# Editing an antibody against acetyl-CoA decarbonylase/synthase subunit epsilon

The surface our antibody covers is mostly loops, joined by stretches of helix and strand, and it mixes hydrophobic side chains with lysines and arginines. It belongs to subunit epsilon of the acetyl-CoA decarbonylase/synthase complex from the TACK group of archaea.

Target sequence: MIMMAAVTPWQWGNVPGPRTANVLRPEVAGKMIKAAKRPLLIVGGALLEWRFNGRPLIDFALELGKRGIPIVATSNTLKAFLEKGFDKVLVMSLVDVVNRLQDPKWSLDGKGPYTHVIFLGISYQFESQVLSTLKNFAPHLITISLDRFYHPNASFSFNNLSEKEWGEALNEVLKTI

Starting antibody Fv: VH: QVQLQESGPGLVAPSQSLSITCTVSGFSPTKYSVNWVRQPPGKGLEWLGMIAKSGKTYYNSALKSRLSISKDNSKSQVFLKMNSLHTDDTARYYCAREFDNYLKYWGQGTTLTVSS VL: DIVLTQSPASLSASVGETVTITCRASGNIGARVAWYQQKQGKSPQLLVYYAFVLADGVPSRFSGSGSGTQYSLKINSLQPEDFGSYYCQHYRSYPGTFGGGTKLEIK

Structure prediction before any mutation:
């Protein structure tokens, strides 16, 4: 594994070289989501607090949901979706959905396994732990972090972005999907 | 518009050395890495090595003892040198520019024949 | 070094058919896979990168899929211009090796 700024002893054992996330350009992220055969969006509680381009972050999730991407609402986000007039969300704890995703045959609708799991609005530490779990125990999945900061445990992630750059990135994703 | 063009000697005797030049335009080799790939007649593609925008080089492990890649940023040129040529080094040689670590732009290639 | 095993080595198909070419890696390559098309006498051309993403100008009848160690290129409704050779390449690390190629011929 190639660490960004730090070296740990684990990196040089007899394990194959470390895996790090592919850093996405925003238009590539949009193209990838559009190409996903079985996408799933998982949102966390920061959806209620964070903004992009002066808009509530939940508006981004709604746009994906309106395009048919199924949404798992975690961390008390259901009410906010309902207040926006959107009820096509499934409520699960983040731990629960991550445990289910480790089964390569599981899906919410019984129509075959997910291919791409997209993360948005989750605190850095919690998302990092989830992505590490999926990296090690669900290698059948492609994970995509759309959150502002780099997540090395994802398959695909943005690099660290300023708030302005992140808003522009999310807008570009919406234009491309 | 990004372009790469290979030029080389065409015909070289065994045991001699090869030097092929990749002349690039539409970008600077200080901003993008350049890779070398060859293709023997009727065979597949074989990665030879690359020079990063920083100047760091990486080589195909099987050929490393015979390969050298360098560049002249001021002339927008990248060079492939290979020593101790064999007849199996007969191939079409390409240079290609990386974008996000994959090879987006390719030259037309230049044919090298190693024969007495 | 990661070894890519590409199959089939050759394939005959008719215009209008759908074909799938596979690329299996000796280790996890994390979707760092590109697919290239090479027409007779021409340089390779990028078709797909990051396993799933079409390069600019590539028709939507091409698609990539896979994860971990196994990846595929699918061509729906073959056209006359699709015949040629196809190569996968990983770029997880250097060296970024190529698969052995698939020659797609008109039936």

Heavy-chain residues carry the prefix H:, light-chain residues L:, and target residues none. Numbering runs sequentially along each chain, without following an antibody scheme. All the structures and binding effects here come from computation rather than measurement. Each variant is built on the running best, initially the starting design.

## H:Asn101→Tyr/L:Val53→Leu

Where does H:Asn101→Tyr/L:Val53→Leu stand against the starting design? Far behind in predicted binding, so neither edit stays.

H:Asn101, in CDR-H3, has no stable target contact, while L:Val53, in CDR-L2, rests against Lys31 and Met32 on a target helix. Both side chains grow, but the variant cannot be placed reliably on the target, and we cannot divide the blame between them.

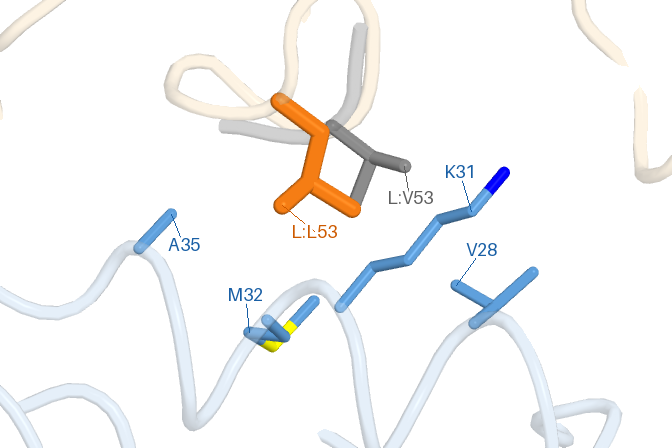
L:Val53→Leu, with the old side chain gray, the new one orange, and target residues Val28, Lys31, Met32 and Ala35 blue. Only one of the repeated predictions is pictured each time, with dashes for its possible hydrogen bonds; the text follows the consensus of the predictions, so the two can differ.

## L:Arg32→Pro

Do we keep or toss L:Arg32→Pro? Keep it: predicted binding improves, making this the running best.

The CDR-L1 arginine hydrogen-bonds to Asn22 and the backbone of Thr20, whereas proline only grazes Asn22. The backbone bond from L:Gly30 to Asn22 goes too. However, the antibody shifts, bringing H:Tyr58 against Val15 and L:Tyr50 against Leu24. Removing the long side chain may allow hydrophobic packing that outweighs the lost bonds.

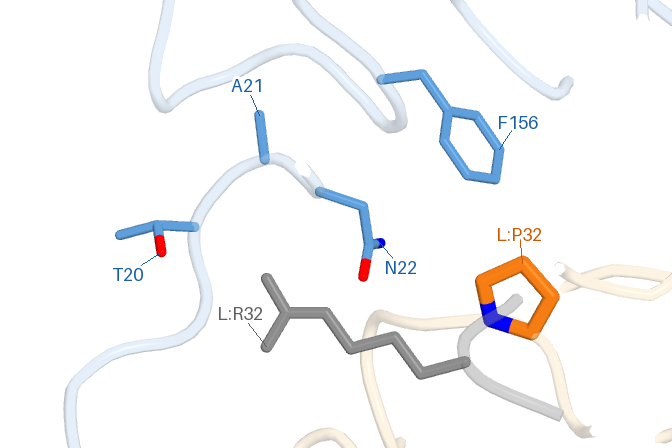
L:Arg32→Pro beside target residues Thr20, Ala21, Asn22 and Phe156.

## L:Phe52→Ser

Does L:Phe52→Ser give the target a stronger partner? No, the prediction is a weaker one, and phenylalanine stays.

Its ring, in CDR-L2, lies against His116 and Ile142 on the target's strands. Serine merely brushes Ala35 and His116. Elsewhere, L:Ser67 gains packing with Ile142, but L:Tyr49 leaves Val28. A small polar group probably covers too little of this patch.

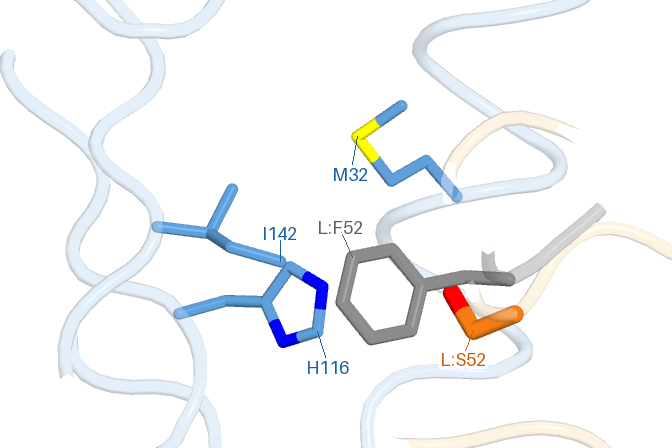
L:Phe52→Ser with target residues Met32, His116 and Ile142.

## H:Met50→Gln

Does H:Met50→Gln make the antibody a weaker binder? No, computed binding is about the same, and the running best stands.

The CDR-H2 methionine only just reaches Asn14, and glutamine makes no lasting contact. With so little interaction at stake, the added polarity seems not to matter.

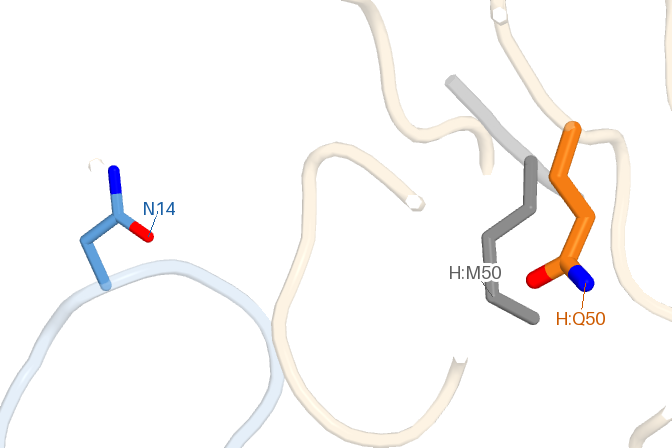
H:Met50→Gln near target residue Asn14.

## L:Tyr49→Asn/L:Arg92→Gly

Is L:Tyr49→Asn/L:Arg92→Gly a good idea or a bad one? A bad one: predicted binding drops steeply, and both edits are discarded.

Beforehand, framework residue L:Tyr49 leans on Val28, while L:Arg92 in CDR-L3 lies along Arg19 and hydrogen-bonds to the Thr20 backbone. The variant has no trustworthy bound arrangement. Shortening both side chains plausibly removes two supports, though their separate costs are unknown.

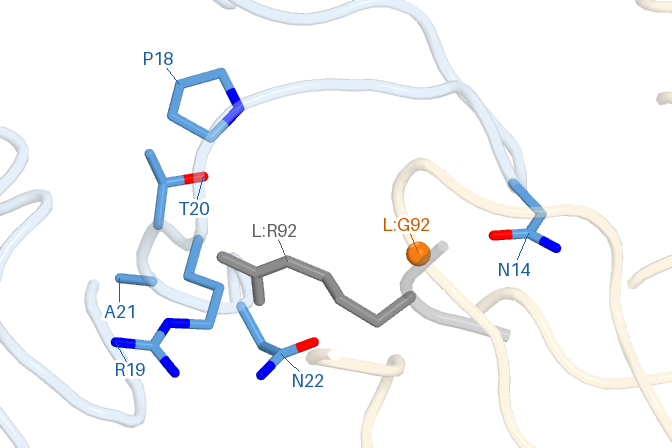
L:Arg92→Gly, with the variant overlaid on the earlier design's pose, near target residues Asn14, Arg19, Thr20 and Asn22.

## L:Ala31→His/L:Tyr91→Leu

How does L:Ala31→His/L:Tyr91→Leu compare with the running best? Its modelled binding falls far behind, so we leave it.

L:Ala31 in CDR-L1 has no consistent contact at this stage, and L:Tyr91 in CDR-L3 sits against Asn14. Histidine might crowd its loop, or leucine might replace the ring poorly. Without a dependable placement for the variant, the contacts cannot tell us.

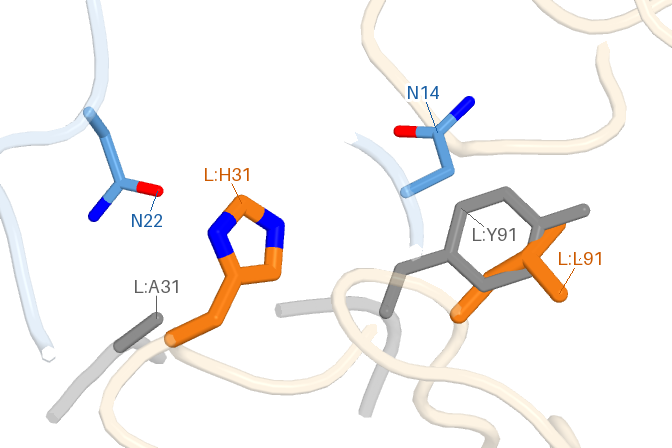
L:Ala31→His/L:Tyr91→Leu with target residues Asn14 and Asn22.

## L:Gly30→Arg

Would you keep or toss L:Gly30→Arg? Keep it: binding is predicted to improve, and the edit joins L:Pro32 in the running best.

Glycine at this CDR-L1 position scarcely meets Asn22. Arginine hydrogen-bonds to the backbones of Arg19, Asn153 and Ala154, and its own backbone bonds to Asn22. It also lies against Lys135, putting two positive charges close together. Arginine has the reach and the donor groups to engage several backbone carbonyls, which apparently more than pays for that repulsion.

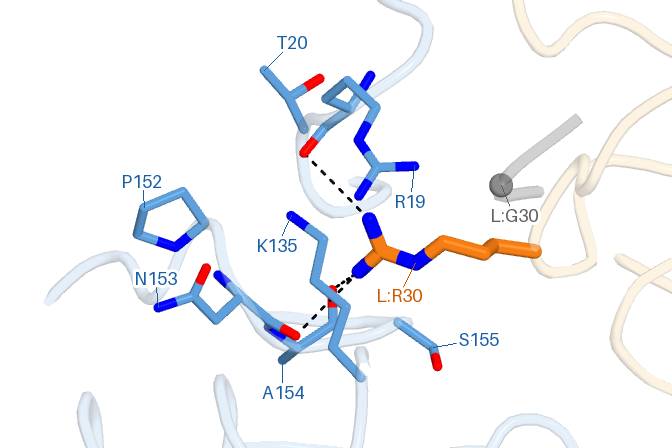
L:Gly30→Arg among target residues Arg19, Lys135, Asn153, Ala154 and Ser155.

## H:Phe99→Met

Does the target get a stronger partner from H:Phe99→Met? No, an equivalent one by prediction, so the edit is not carried forward.

The CDR-H3 phenylalanine presses against Arg25, which methionine touches only lightly. L:Tyr94 also loses its packing with Pro16. Neither contact appears to contribute much.

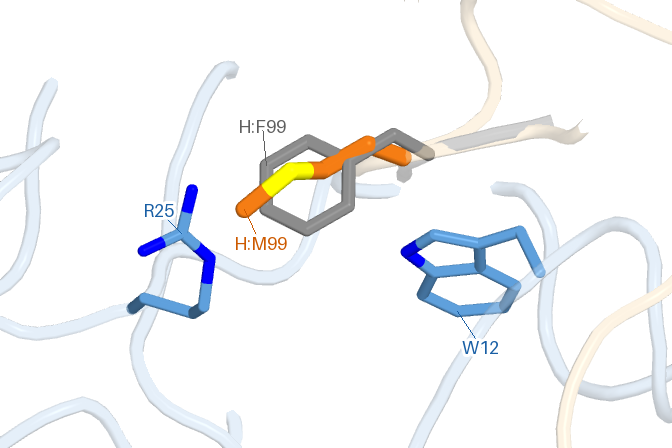
H:Phe99→Met beside target residues Trp12 and Arg25.

## H:Tyr32→Gly

Does H:Tyr32→Gly weaken binding? No, the prediction is essentially unchanged, and we retain the running best.

Neither residue at this CDR-H1 position holds a contact with the target, which may be why a whole ring can go. L:Tyr94 again slips off Pro16 at no evident cost.

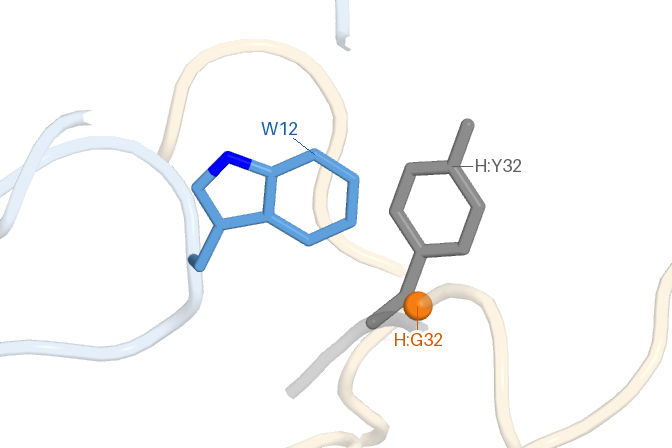
H:Tyr32→Gly with target residue Trp12.

## H:Tyr32→Met/L:Tyr94→Arg

What about H:Tyr32→Met/L:Tyr94→Arg, good idea or bad? Neither, really: expected binding holds steady, and both tyrosines stay.

H:Met32 is as disengaged as the residue it replaces. In CDR-L3, L:Tyr94 covers Val15 and Pro16, while arginine only skims Asn14 and Pro16. This part of the interface looks tolerant, although the two edits could be offsetting each other.

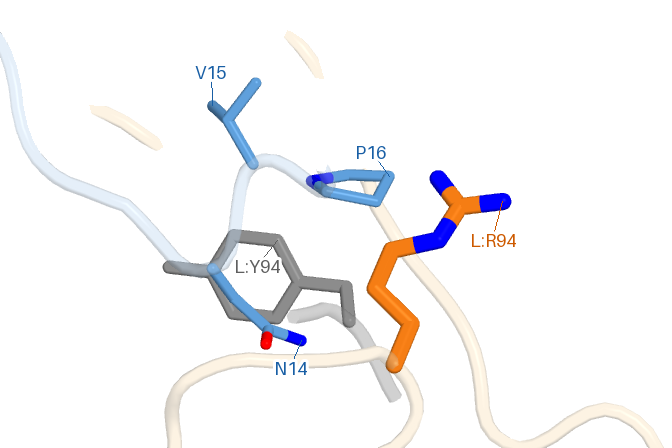
L:Tyr94→Arg near target residues Asn14, Val15 and Pro16.

## L:Phe52→Gly

Where would you place L:Phe52→Gly relative to the running best? Far behind in predicted binding, so it is dropped.

The ring now spans Met32, His116 and Ile142, whereas glycine manages only a faint contact with Ala35. The antibody shifts, and L:Arg30 loses its backbone bond to Asn22. Together with the serine variant, this suggests that the position needs hydrophobic bulk.

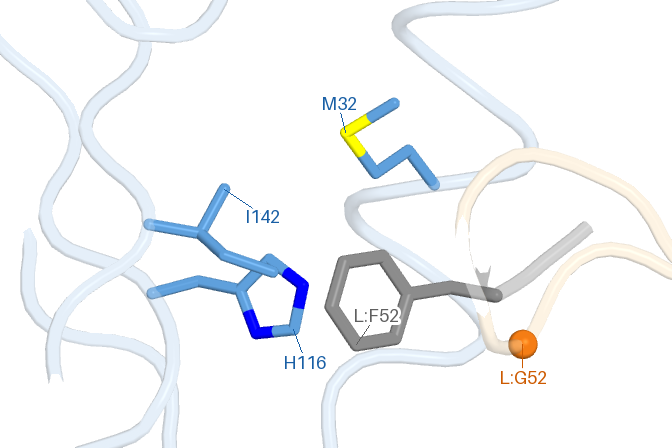
L:Phe52→Gly facing target residues Met32, His116 and Ile142.

## H:Asp100→Tyr

Is H:Asp100→Tyr one to keep or to toss? Toss it: computed binding worsens greatly.

The CDR-H3 aspartate sits against Trp12 and forms a salt bridge with Arg25. Tyrosine still touches Arg25 and hydrogen-bonds to it, but the charge pairing and the Trp12 contact are gone, and L:Phe52 loses Met32. A neutral hydrogen bond seems a poor substitute for this salt bridge.

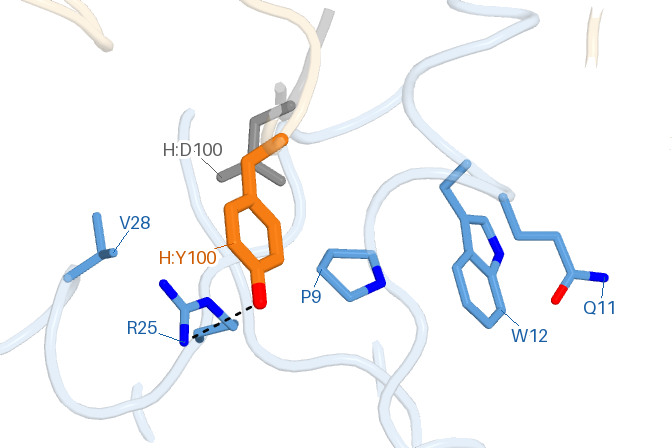
H:Asp100→Tyr among target residues Gln11, Trp12, Arg25 and Val28.

## L:Val53→Leu

Does L:Val53→Leu, on its own, make a stronger partner for the target? No, a much weaker one is predicted, and valine stays.

Both side chains contact Lys31 and Met32, so look at the neighbours. Although L:Ala31 gains Ile142, L:Asp56 loses its salt bridge with Lys31, L:Tyr49 leaves Val28, and the L:Arg30 backbone releases Asn22. The longer leucine probably disturbs the fit along the helix. It may also have contributed to the first variant's decline.

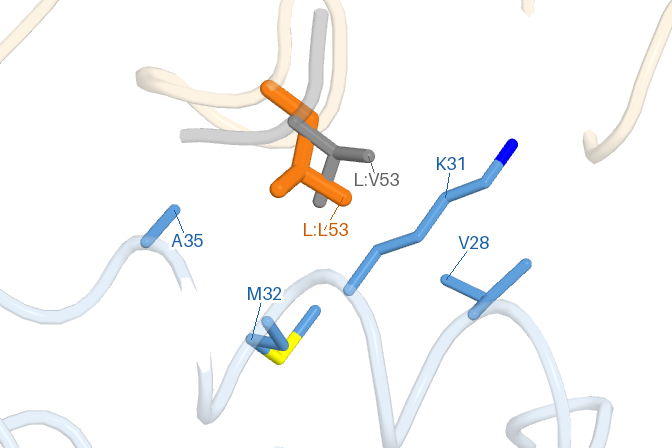
L:Val53→Leu against target residues Val28, Lys31, Met32 and Ala35.

## H:Phe99→Ile/H:Asp100→Arg

Is the antibody a weaker binder with H:Phe99→Ile/H:Asp100→Arg? Yes, far weaker as modelled, so neither edit is adopted.

Isoleucine retains little of the ring's contact with Arg25. H:Arg100 still meets Trp12 and Arg25, but sets a positive charge where the salt bridge was. The L:Arg30 backbone bond to Asn22 and the L:Phe52 contact with Met32 also disappear. The earlier single edits make charge reversal the likelier cause, though this pair does not isolate it.

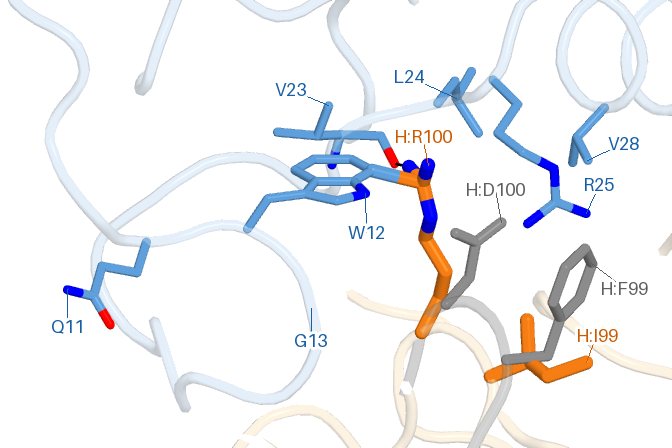
H:Phe99→Ile/H:Asp100→Arg with target residues Trp12, Leu24, Arg25 and Val28.

## L:Pro32→Ser/L:Phe52→Ile

Is L:Pro32→Ser/L:Phe52→Ile a good idea or a bad one? A good one: predicted affinity rises, and this becomes the running best.

Serine hydrogen-bonds to Asn22, which proline hardly reaches. Isoleucine keeps Met32 and His116 and trades Ile142 for Ala35 and Ala36. Meanwhile L:Ala31 picks up Ile142, and L:Arg30 loses its backbone bond to Asn22. A small hydrogen-bonding group and a branched hydrophobic one may each suit their surroundings, but the credit belongs to the pair.

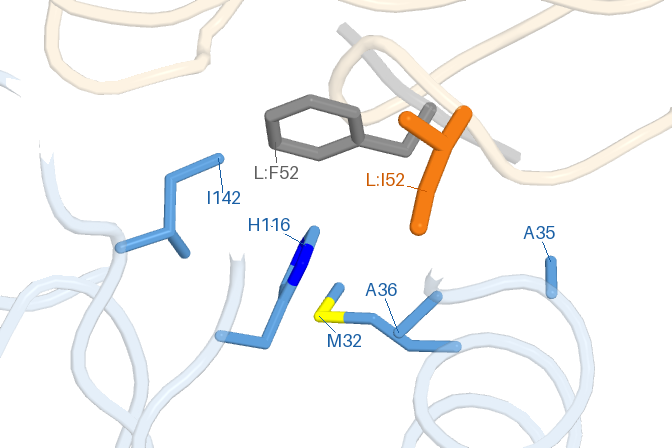
L:Phe52→Ile among target residues Met32, Ala35, Ala36, His116 and Ile142.

## What this target wants from a binder

The best design overall carries L:Gly30→Arg/L:Arg32→Ser/L:Phe52→Ile relative to the start. It is predicted to bind far better, with a confidently modelled interface.

Final sequence: VH: QVQLQESGPGLVAPSQSLSITCTVSGFSPTKYSVNWVRQPPGKGLEWLGMIAKSGKTYYNSALKSRLSISKDNSKSQVFLKMNSLHTDDTARYYCAREFDNYLKYWGQGTTLTVSS VL: DIVLTQSPASLSASVGETVTITCRASGNIRASVAWYQQKQGKSPQLLVYYAIVLADGVPSRFSGSGSGTQYSLKINSLQPEDFGSYYCQHYRSYPGTFGGGTKLEIK

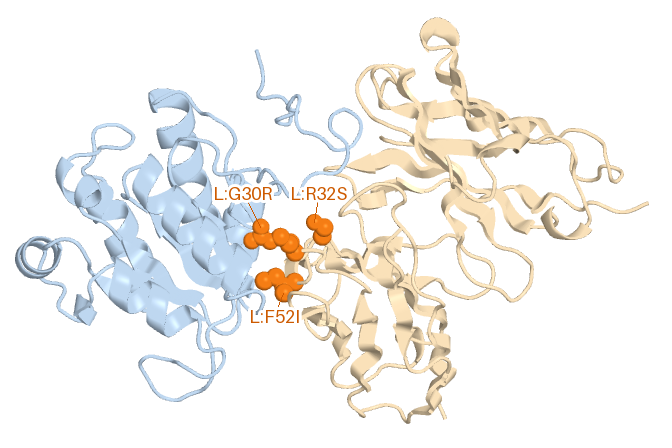
The whole final complex, with the target pale blue, the antibody pale orange, and side chains that differ from the start as orange spheres.

The predictions favor close hydrophobic packing along the target helix from Val28 to Ala35. L:Tyr49 and L:Tyr50 supply rings, L:Ile52 supplies bulk that need not be aromatic, and L:Val53 supplies a compact fit, with L:Asp56 pairing with Lys31 alongside. L:Tyr50 and L:Asp56 are never edited, so their importance is inferred from contacts alone.

On the target's loops, the predictions favor the negative charge of H:Asp100 opposite Arg25, the long hydrogen-bond donor L:Arg30 reaching Asn153 and Ser155, and a small residue such as L:Ser32 beside Asn22. H:Tyr32, H:Met50, H:Phe99 and L:Tyr94 tolerate the replacements tried, without gain.

They disfavor serine or glycine in place of L:Ile52, leucine in place of L:Val53, and a bulky neutral or positive residue in place of H:Asp100. They also argue for preserving L:Ala31, L:Tyr49, L:Tyr91 and L:Arg92, although that evidence comes only from paired edits.